Client: Which surface does this minibinder cover on its target, the viral histone-like protein from unclassified Bacteroides?

Target: MSVKFSAVPMKNPQKRDESPRYYALAQARSTVDINYIADEIAYSSSLTEGDVLNVLRGLIKITQKHLADGDIVSLGDFGTFQLAVSTKTPTDNEKDFTAQNINKAHIRFRPGVMLNEVTSSKHLTFEKTVTVKARREAEKKLREEKDSPEVKPTE

Starting binder: GEEEIEELEEQLEEMGDAFYERIKETENKEEAEELFDQELDEIYDAVRDFLNENPGLSEEEQEEVHTLEQLEGIYIKIGLENRLEELEELAAQQ

The two are predicted to dock like this:
Amino acid sequence: MSVKFSAVPMKNPQKRDESPRYYALAQARSTVDINYIADEIAYSSSLTEGDVLNVLRGLIKITQKHLADGDIVSLGDFGTFQLAVSTKTPTDNEKDFTAQNINKAHIRFRPGVMLNEVTSSKHLTFEKTVTVKARREAEKKLREEKDSPEVKPTE
Amino acid sequence: GEEEIEELEEQLEEMGDAFYERIKETENKEEAEELFDQELDEIYDAVRDFLNENPGLSEEEQEEVHTLEQLEGIYIKIGLENRLEELEELAAQQ
Repeated sequence: MSVKFSAVPMKNPQKRDESPRYYALAQARSTVDINYIADEIAYSSSLTEGDVLNVLRGLIKITQKHLADGDIVSLGDFGTFQLAVSTKTPTDNEKDFTAQNINKAHIRFRPGVMLNEVTSSKHLTFEKTVTVKARREAEKKLREEKDSPEVKPTE
Repeated sequence: GEEEIEELEEQLEEMGDAFYERIKETENKEEAEELFDQELDEIYDAVRDFLNENPGLSEEEQEEVHTLEQLEGIYIKIGLENRLEELEELAAQQ
């Protein structure tokens, strides 16, 4: 049970004579979709998968509706959803600021206490790996070595 | 597919380069951090819009897109840290 990461080099464009430094890049193991989640919930309960899926889709619709009305949607220990807005053109005086000065809205999700526990060092183990691109190149190279006329296949 | 992902990569690169030019205009830490937060929002929106416009991407292609998002976040974070260092040095010269 570990979160995979790779170390990726990144140059500082304003310090071009310095060597790149390495930063963490999280690598997802897989995508778990809503149908899979519904099936897991149904398995551990008295609900059918279809019932669970209807509830989840209903949650999405109702959340959208309340966000569009400017509500904060709180799902307890899961977290909260809220709209935030950004400014396109700030003004010197409050009276001059109108909706035309708004750039766009963003949905902000803030994990709740229970969900956010996953980020605790007690619950996380990190495992270093190579990037997906690098792994594929290594696998391709290994196939080419196995098929090379100068290198016999290892049984 | 790959052509669209390459276009996204170019878009993100242009956005990051523009961020580096705009952050030079900031006069204090609070301004620089606000510009950085706004740029993170722009990156998120660009990736979200791309994924919505390309619903047929494989899991691998989606991972590549999220990789580009994380790399861009690092790129602009470096730019913020460079500017904060400059602003601190300027304040120390008074």

Consultant: It covers strands and loops carrying the target's Val8, Met10, Pro13, Tyr23 and Leu25, flanked by basic residues such as Lys104, Arg108 and Arg136. The binder's third helix provides most of the contact. All structures and outcomes here come from computed predictions, with nothing measured. Each trial mutates the baseline, meaning the best binder so far.

Client: What happens with Lys29Pro, Glu61Asp and Glu63Phe?

Consultant: The set is predicted to be beneficial and becomes the baseline. In the third helix, Glu63 only grazes the target's Val132, whereas Phe63 lies against its Ala28, Arg29 and Ser30. Asp61 gains a salt bridge to target Arg136, while position 29, in the second helix, stays off the interface. The binder's Glu59 also gains hydrogen bonds to target Thr31, and its Glu60 pairs with target Arg135. Both packing and charge pairing may contribute.

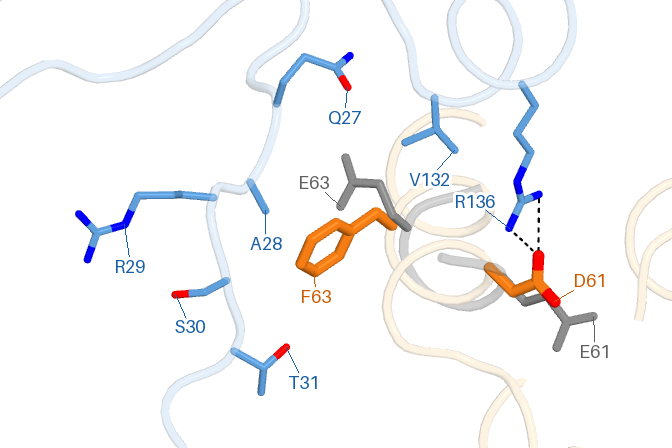
Glu63Phe and Glu61Asp near target Ala28, Arg29, Ser30 and Arg136, with old side chains gray, new ones orange and target residues blue. Here and below, any dashes link polar atoms that lie close in one sampled model; the discussion ignores those that don't recur across predictions.

Client: How about Glu60Asn with Tyr75Ile?

Consultant: This pair is predicted to be deleterious. Uncharged Asn60 loses the glutamate's salt bridges to target Arg135 and Arg136, a plausible cause. Ile75 still meets target Met10 and Pro13, although the binder's Leu71 and Ile78 lose contact with that methionine.

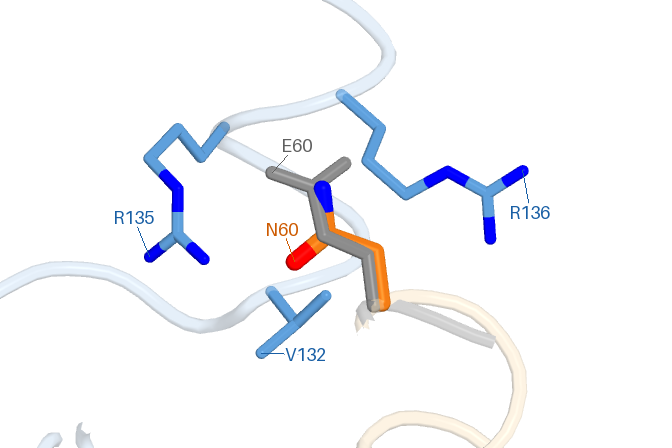
Glu60Asn beside target Val132, Arg135 and Arg136.

Client: And Asp61Glu with Leu90Glu?

Consultant: The predicted effect is neutral, so the baseline stays. The longer Glu61 hardly reaches target Arg136, and the binder's Glu60 loses its bridge to that arginine too. Position 90, late in the third helix, makes no lasting contact either way. Those bridges appear dispensable here, unless Glu90 somehow compensates.

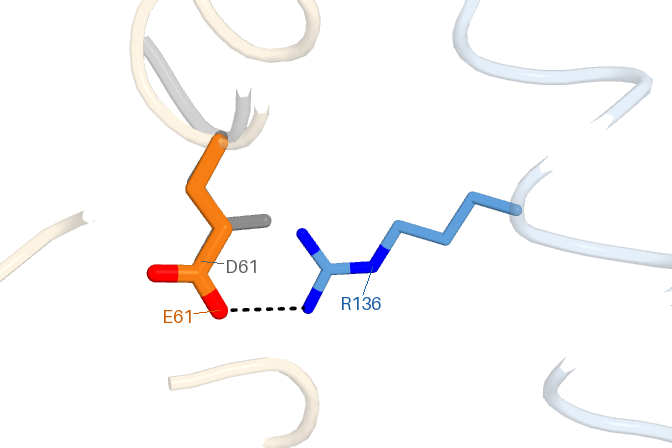
Asp61Glu beside target Arg136.

Client: What do Asp17Glu and Phe63Ala do?

Consultant: Together they are predicted to be deleterious. Alanine gives up the ring's packing against target Ala28, Arg29 and Ser30, and the binder's Glu60 ends up near the like-charged target Glu139. Position 17, in the first helix, stays clear of the target, so losing the ring is the likelier cause.

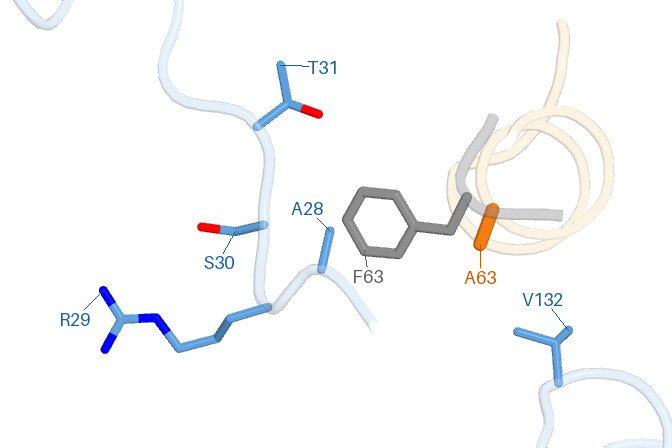
Phe63Ala near target Ala28, Arg29, Ser30 and Val132.

Client: What about Glu60Pro and Asp61Asn?

Consultant: The prediction is deleterious. Both acids go, along with their salt bridges to the target's Arg135 and Arg136, and proline may also disturb the helix. Farther along, the binder's Leu71 and Ile78 again slip off target Met10.

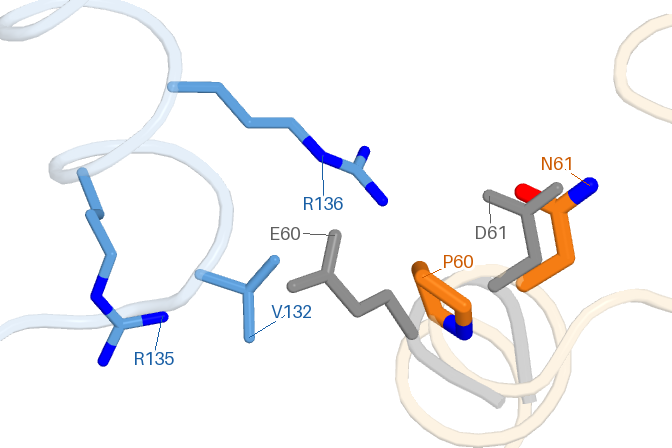
Glu60Pro and Asp61Asn near target Arg135 and Arg136.

Client: How does Tyr75Leu with Asn82Tyr fare?

Consultant: It is predicted to be deleterious. Leu75 keeps the contacts with target Met10 and Pro13. Tyr82 rests against the target loop at Gln14 and Lys15, but lacks the asparagine's hydrogen bonds to Asn12 and Gln14. The binder's Glu85 also loses target Lys15, and its Ile78 loses Met10. A small amide may suit this polar loop better than a bulky ring.

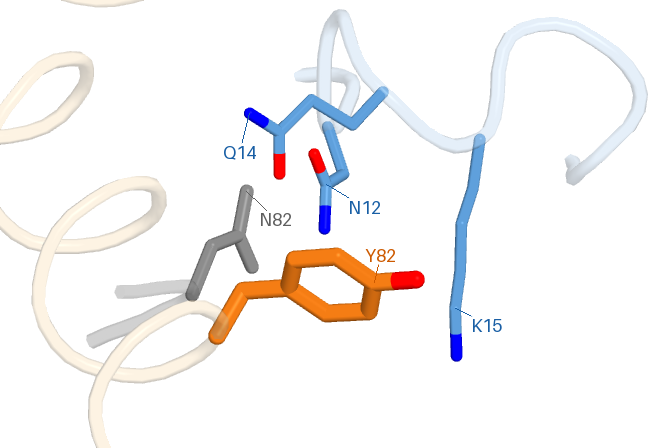
Asn82Tyr beside target Asn12, Gln14 and Lys15.

Client: What comes of Leu71Ala and Glu85Gln?

Consultant: These are predicted to be neutral and are not kept. Ala71 still touches target Leu25 but no longer reaches Val8 or Met10, and Gln85 drops the salt bridge to target Lys15. The binder's Gln70 gains packing on target Ala26, while its Tyr20 leaves Gln14. The contacts do not explain why the losses cost so little.

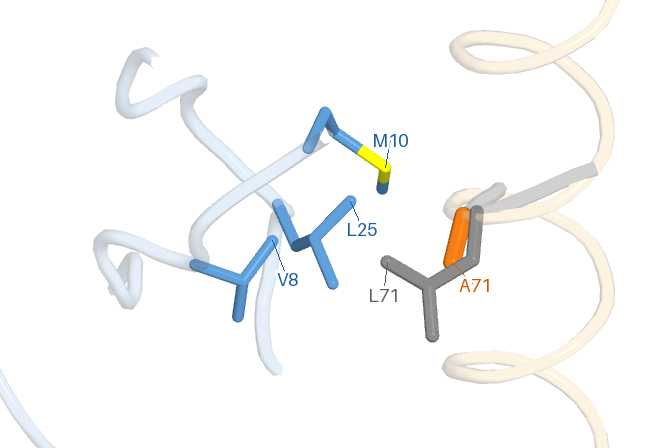
Leu71Ala beside target Val8, Met10 and Leu25.

Client: And Lys24Ile with Glu59Thr?

Consultant: That combination is predicted to be deleterious. Position 24, in the first helix, merely brushes target Gln14 either way. Glu59 hydrogen-bonds to target Thr31, including its backbone, and the shorter threonine loses that hold. This probably matters, though the binder's Leu71 and Ile78 also part from target Met10.

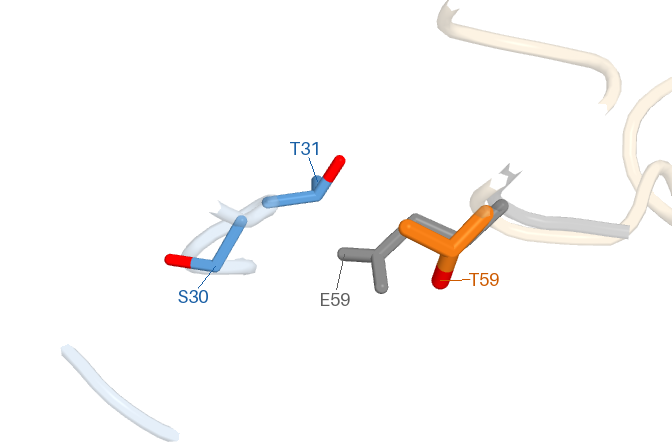
Glu59Thr beside target Ser30 and Thr31.

Client: What about Phe63Leu and Asn82Arg?

Consultant: The prediction is strongly deleterious. Leu63 keeps only target Ala28 from the patch the ring covers. Arg82 still hydrogen-bonds to target Asn12, but loses Gln14 and brings positive charge to a loop that carries Lys15. The binder's Glu59 also loses a bond to target Thr31, and its Glu60 nears target Glu139. Either mutation could be responsible.

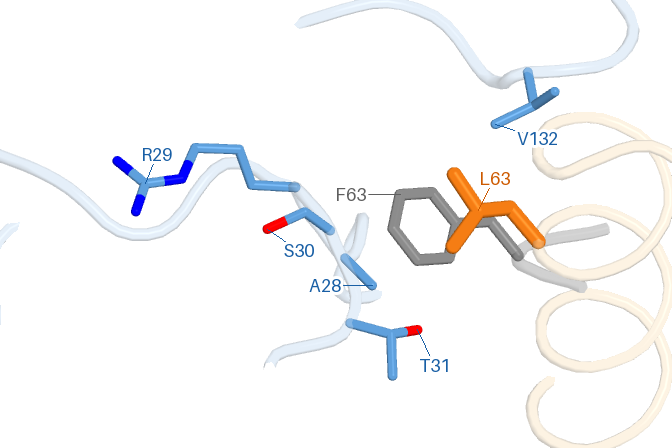
Phe63Leu near target Ala28, Arg29 and Ser30.

Client: How do Tyr20Glu, Leu71Asp and Tyr75Met turn out?

Consultant: They are predicted to be strongly deleterious. Glu20, in the first helix, loses the tyrosine's packing on target Pro13 and Gln14. Asp71 scarcely touches target Val8, Met10 and Leu25, though Met75 keeps Met10 and Pro13. Contacts from the binder's Ile78, Asn82 and Glu85 also fall away. Since alanine is tolerated at 71, a charge facing nonpolar residues may matter more than the lost bulk, but it is not tested alone.

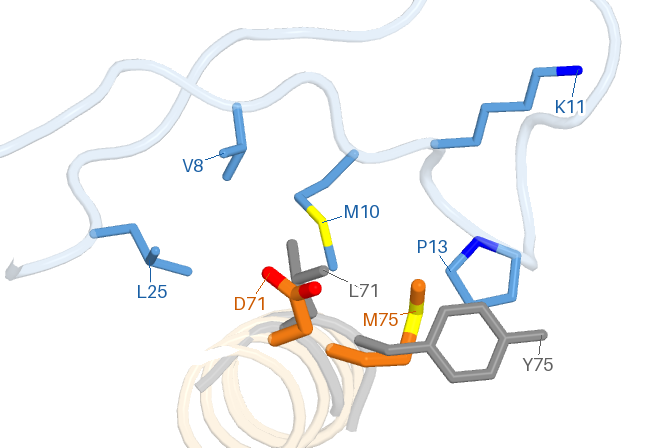
Leu71Asp and Tyr75Met near target Val8, Met10, Pro13 and Leu25.

Client: What happens with Gln70Leu and Tyr75Ile?

Consultant: This trial is predicted to be strongly deleterious. The binder can no longer be placed reliably, so its new contacts are unknown. In the baseline, Gln70 lies against target Leu25 and hydrogen-bonds to the backbone of Ala26, a bond leucine's side chain cannot make. Ile75 keeps the tyrosine's partners, target Met10 and Pro13, in an earlier trial, which points toward Gln70Leu without proving it.

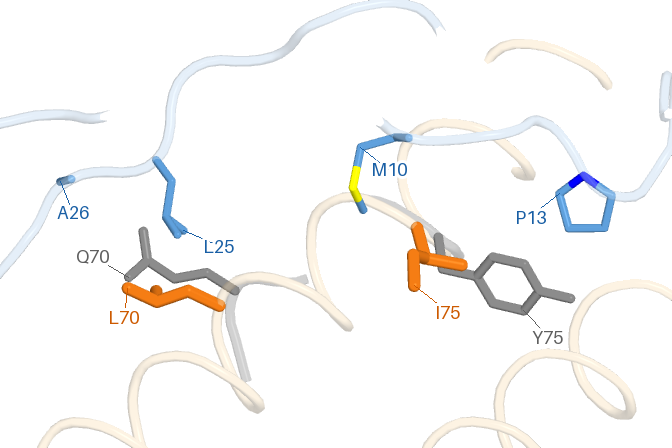
Gln70Leu and Tyr75Ile with target Met10, Pro13, Leu25 and Ala26.

Client: And Ile74Val with Leu90Glu?

Consultant: The pair is predicted to be beneficial, making it the new baseline. The smaller valine sits against target Met10 and Tyr23 just as isoleucine does, and Glu90 remains away from the interface. The contacts offer no explanation for the gain.

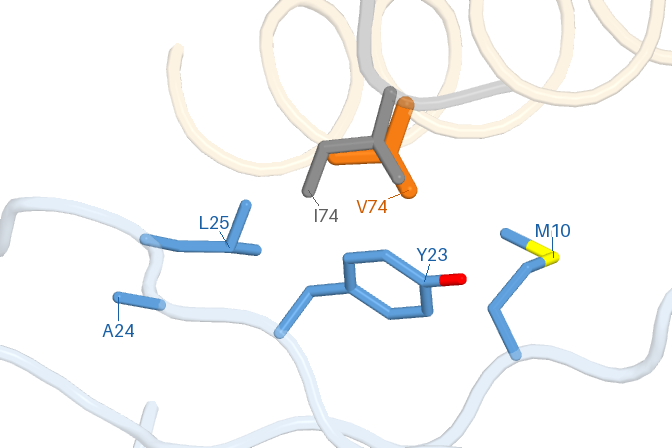
Ile74Val beside target Met10 and Tyr23.

Client: What do Arg48Gln and Thr67Asp do?

Consultant: They are predicted to be beneficial, and both carry forward. Thr67 only skims the target, whereas Asp67 packs against its Leu25 and hydrogen-bonds to its Gln27. Position 48, in the second helix, makes no lasting contact, but its neighbors rearrange: the binder's Asp45 pairs with target Arg108, and both it and Glu42 release target Lys104. The new hydrogen bond may help, as may removing a positive charge near a basic surface.

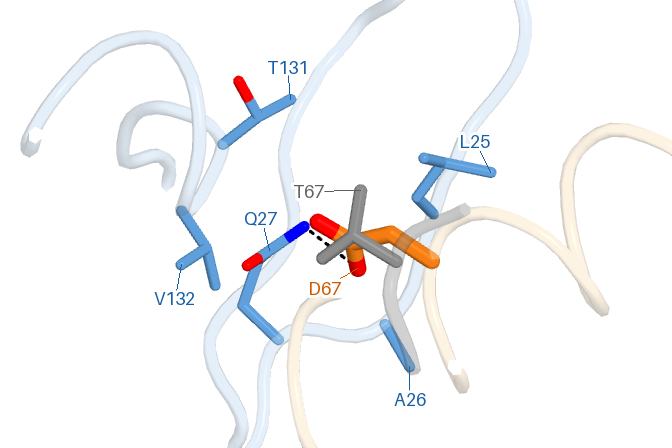
Thr67Asp beside target Leu25, Gln27 and Thr131.

Client: How about Lys24Leu and Val74Ile?

Consultant: The predicted result is neutral, leaving the baseline unchanged. Position 24 has no lasting contact before or after. Ile74 meets the same target Met10 and Tyr23 as valine, and the binder's Phe63 adds contact with target Val132.

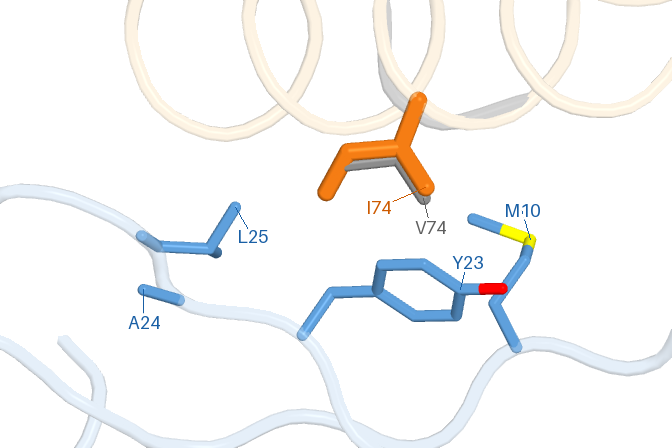
Val74Ile beside target Met10 and Tyr23.

Client: And Val74Ile with Gln93Asn?

Consultant: This too is predicted to be neutral and is not adopted. Position 93, at the binder's tail, stays off the target, and Ile74 keeps target Met10 and Tyr23. The binder's Phe63 and Glu64 pick up target Val132 and Lys133, respectively. Both branched residues seem to fit at 74, so valine cannot be credited with the earlier gain.

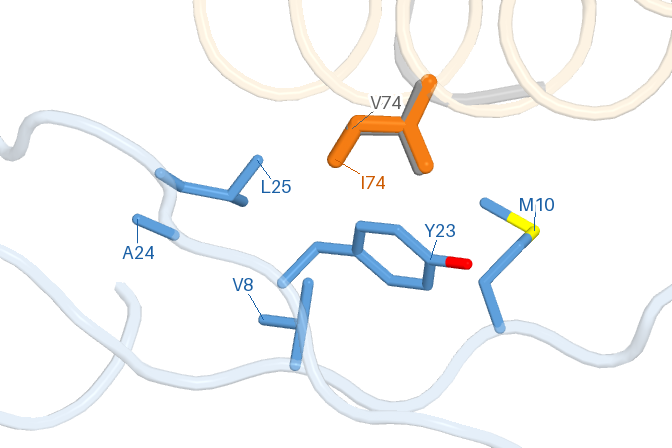
Val74Ile near target Val8, Met10, Tyr23 and Leu25.

Client: Which design is best overall?

Consultant: The one carrying Lys29Pro, Arg48Gln, Glu61Asp, Glu63Phe, Thr67Asp, Ile74Val and Leu90Glu. It is predicted to be far better than the start, with a confidently modelled interface.

Final binder: GEEEIEELEEQLEEMGDAFYERIKETENPEEAEELFDQELDEIYDAVQDFLNENPGLSEEDQFEVHDLEQLEGVYIKIGLENRLEELEEEAAQQ

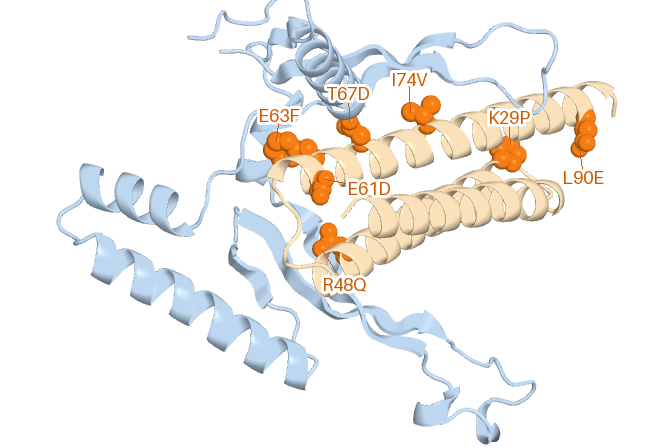
The final complex, with the target pale blue, the binder pale orange and side chains that differ from the start as orange spheres.

Client: So what does this target want from a binder?

Consultant: The predictions favor a long helix mixing nonpolar packing with well-placed polar groups, though the grouped mutations leave each position's role an inference. On the binder, that means an aromatic ring at 63 against the target's Ala28 to Ser30, and nonpolar side chains at 71, 74, 75 and 78 around target Met10. Valine or isoleucine serves at 74, and tyrosine remains the choice at 75, as at 20 beside target Pro13.

They also favor hydrogen bonds from the binder's Glu59 to target Thr31, Asp67 to Gln27, Gln70 to the Ala26 backbone, and Asn82 to Asn12 and Gln14. Acids suit the basic flanks, with the binder's Glu60 and Asp61 facing the target's arginines at 135 and 136, and its Asp45 and Asp49 facing target Arg108 and Lys104, although some salt bridges appear expendable.

The changes to avoid, going by the predictions, are shrinking binder position 63, shortening 59, removing the acid at 60, putting charge at 71, replacing the amide at 70 with a nonpolar group, and adding bulk at 82.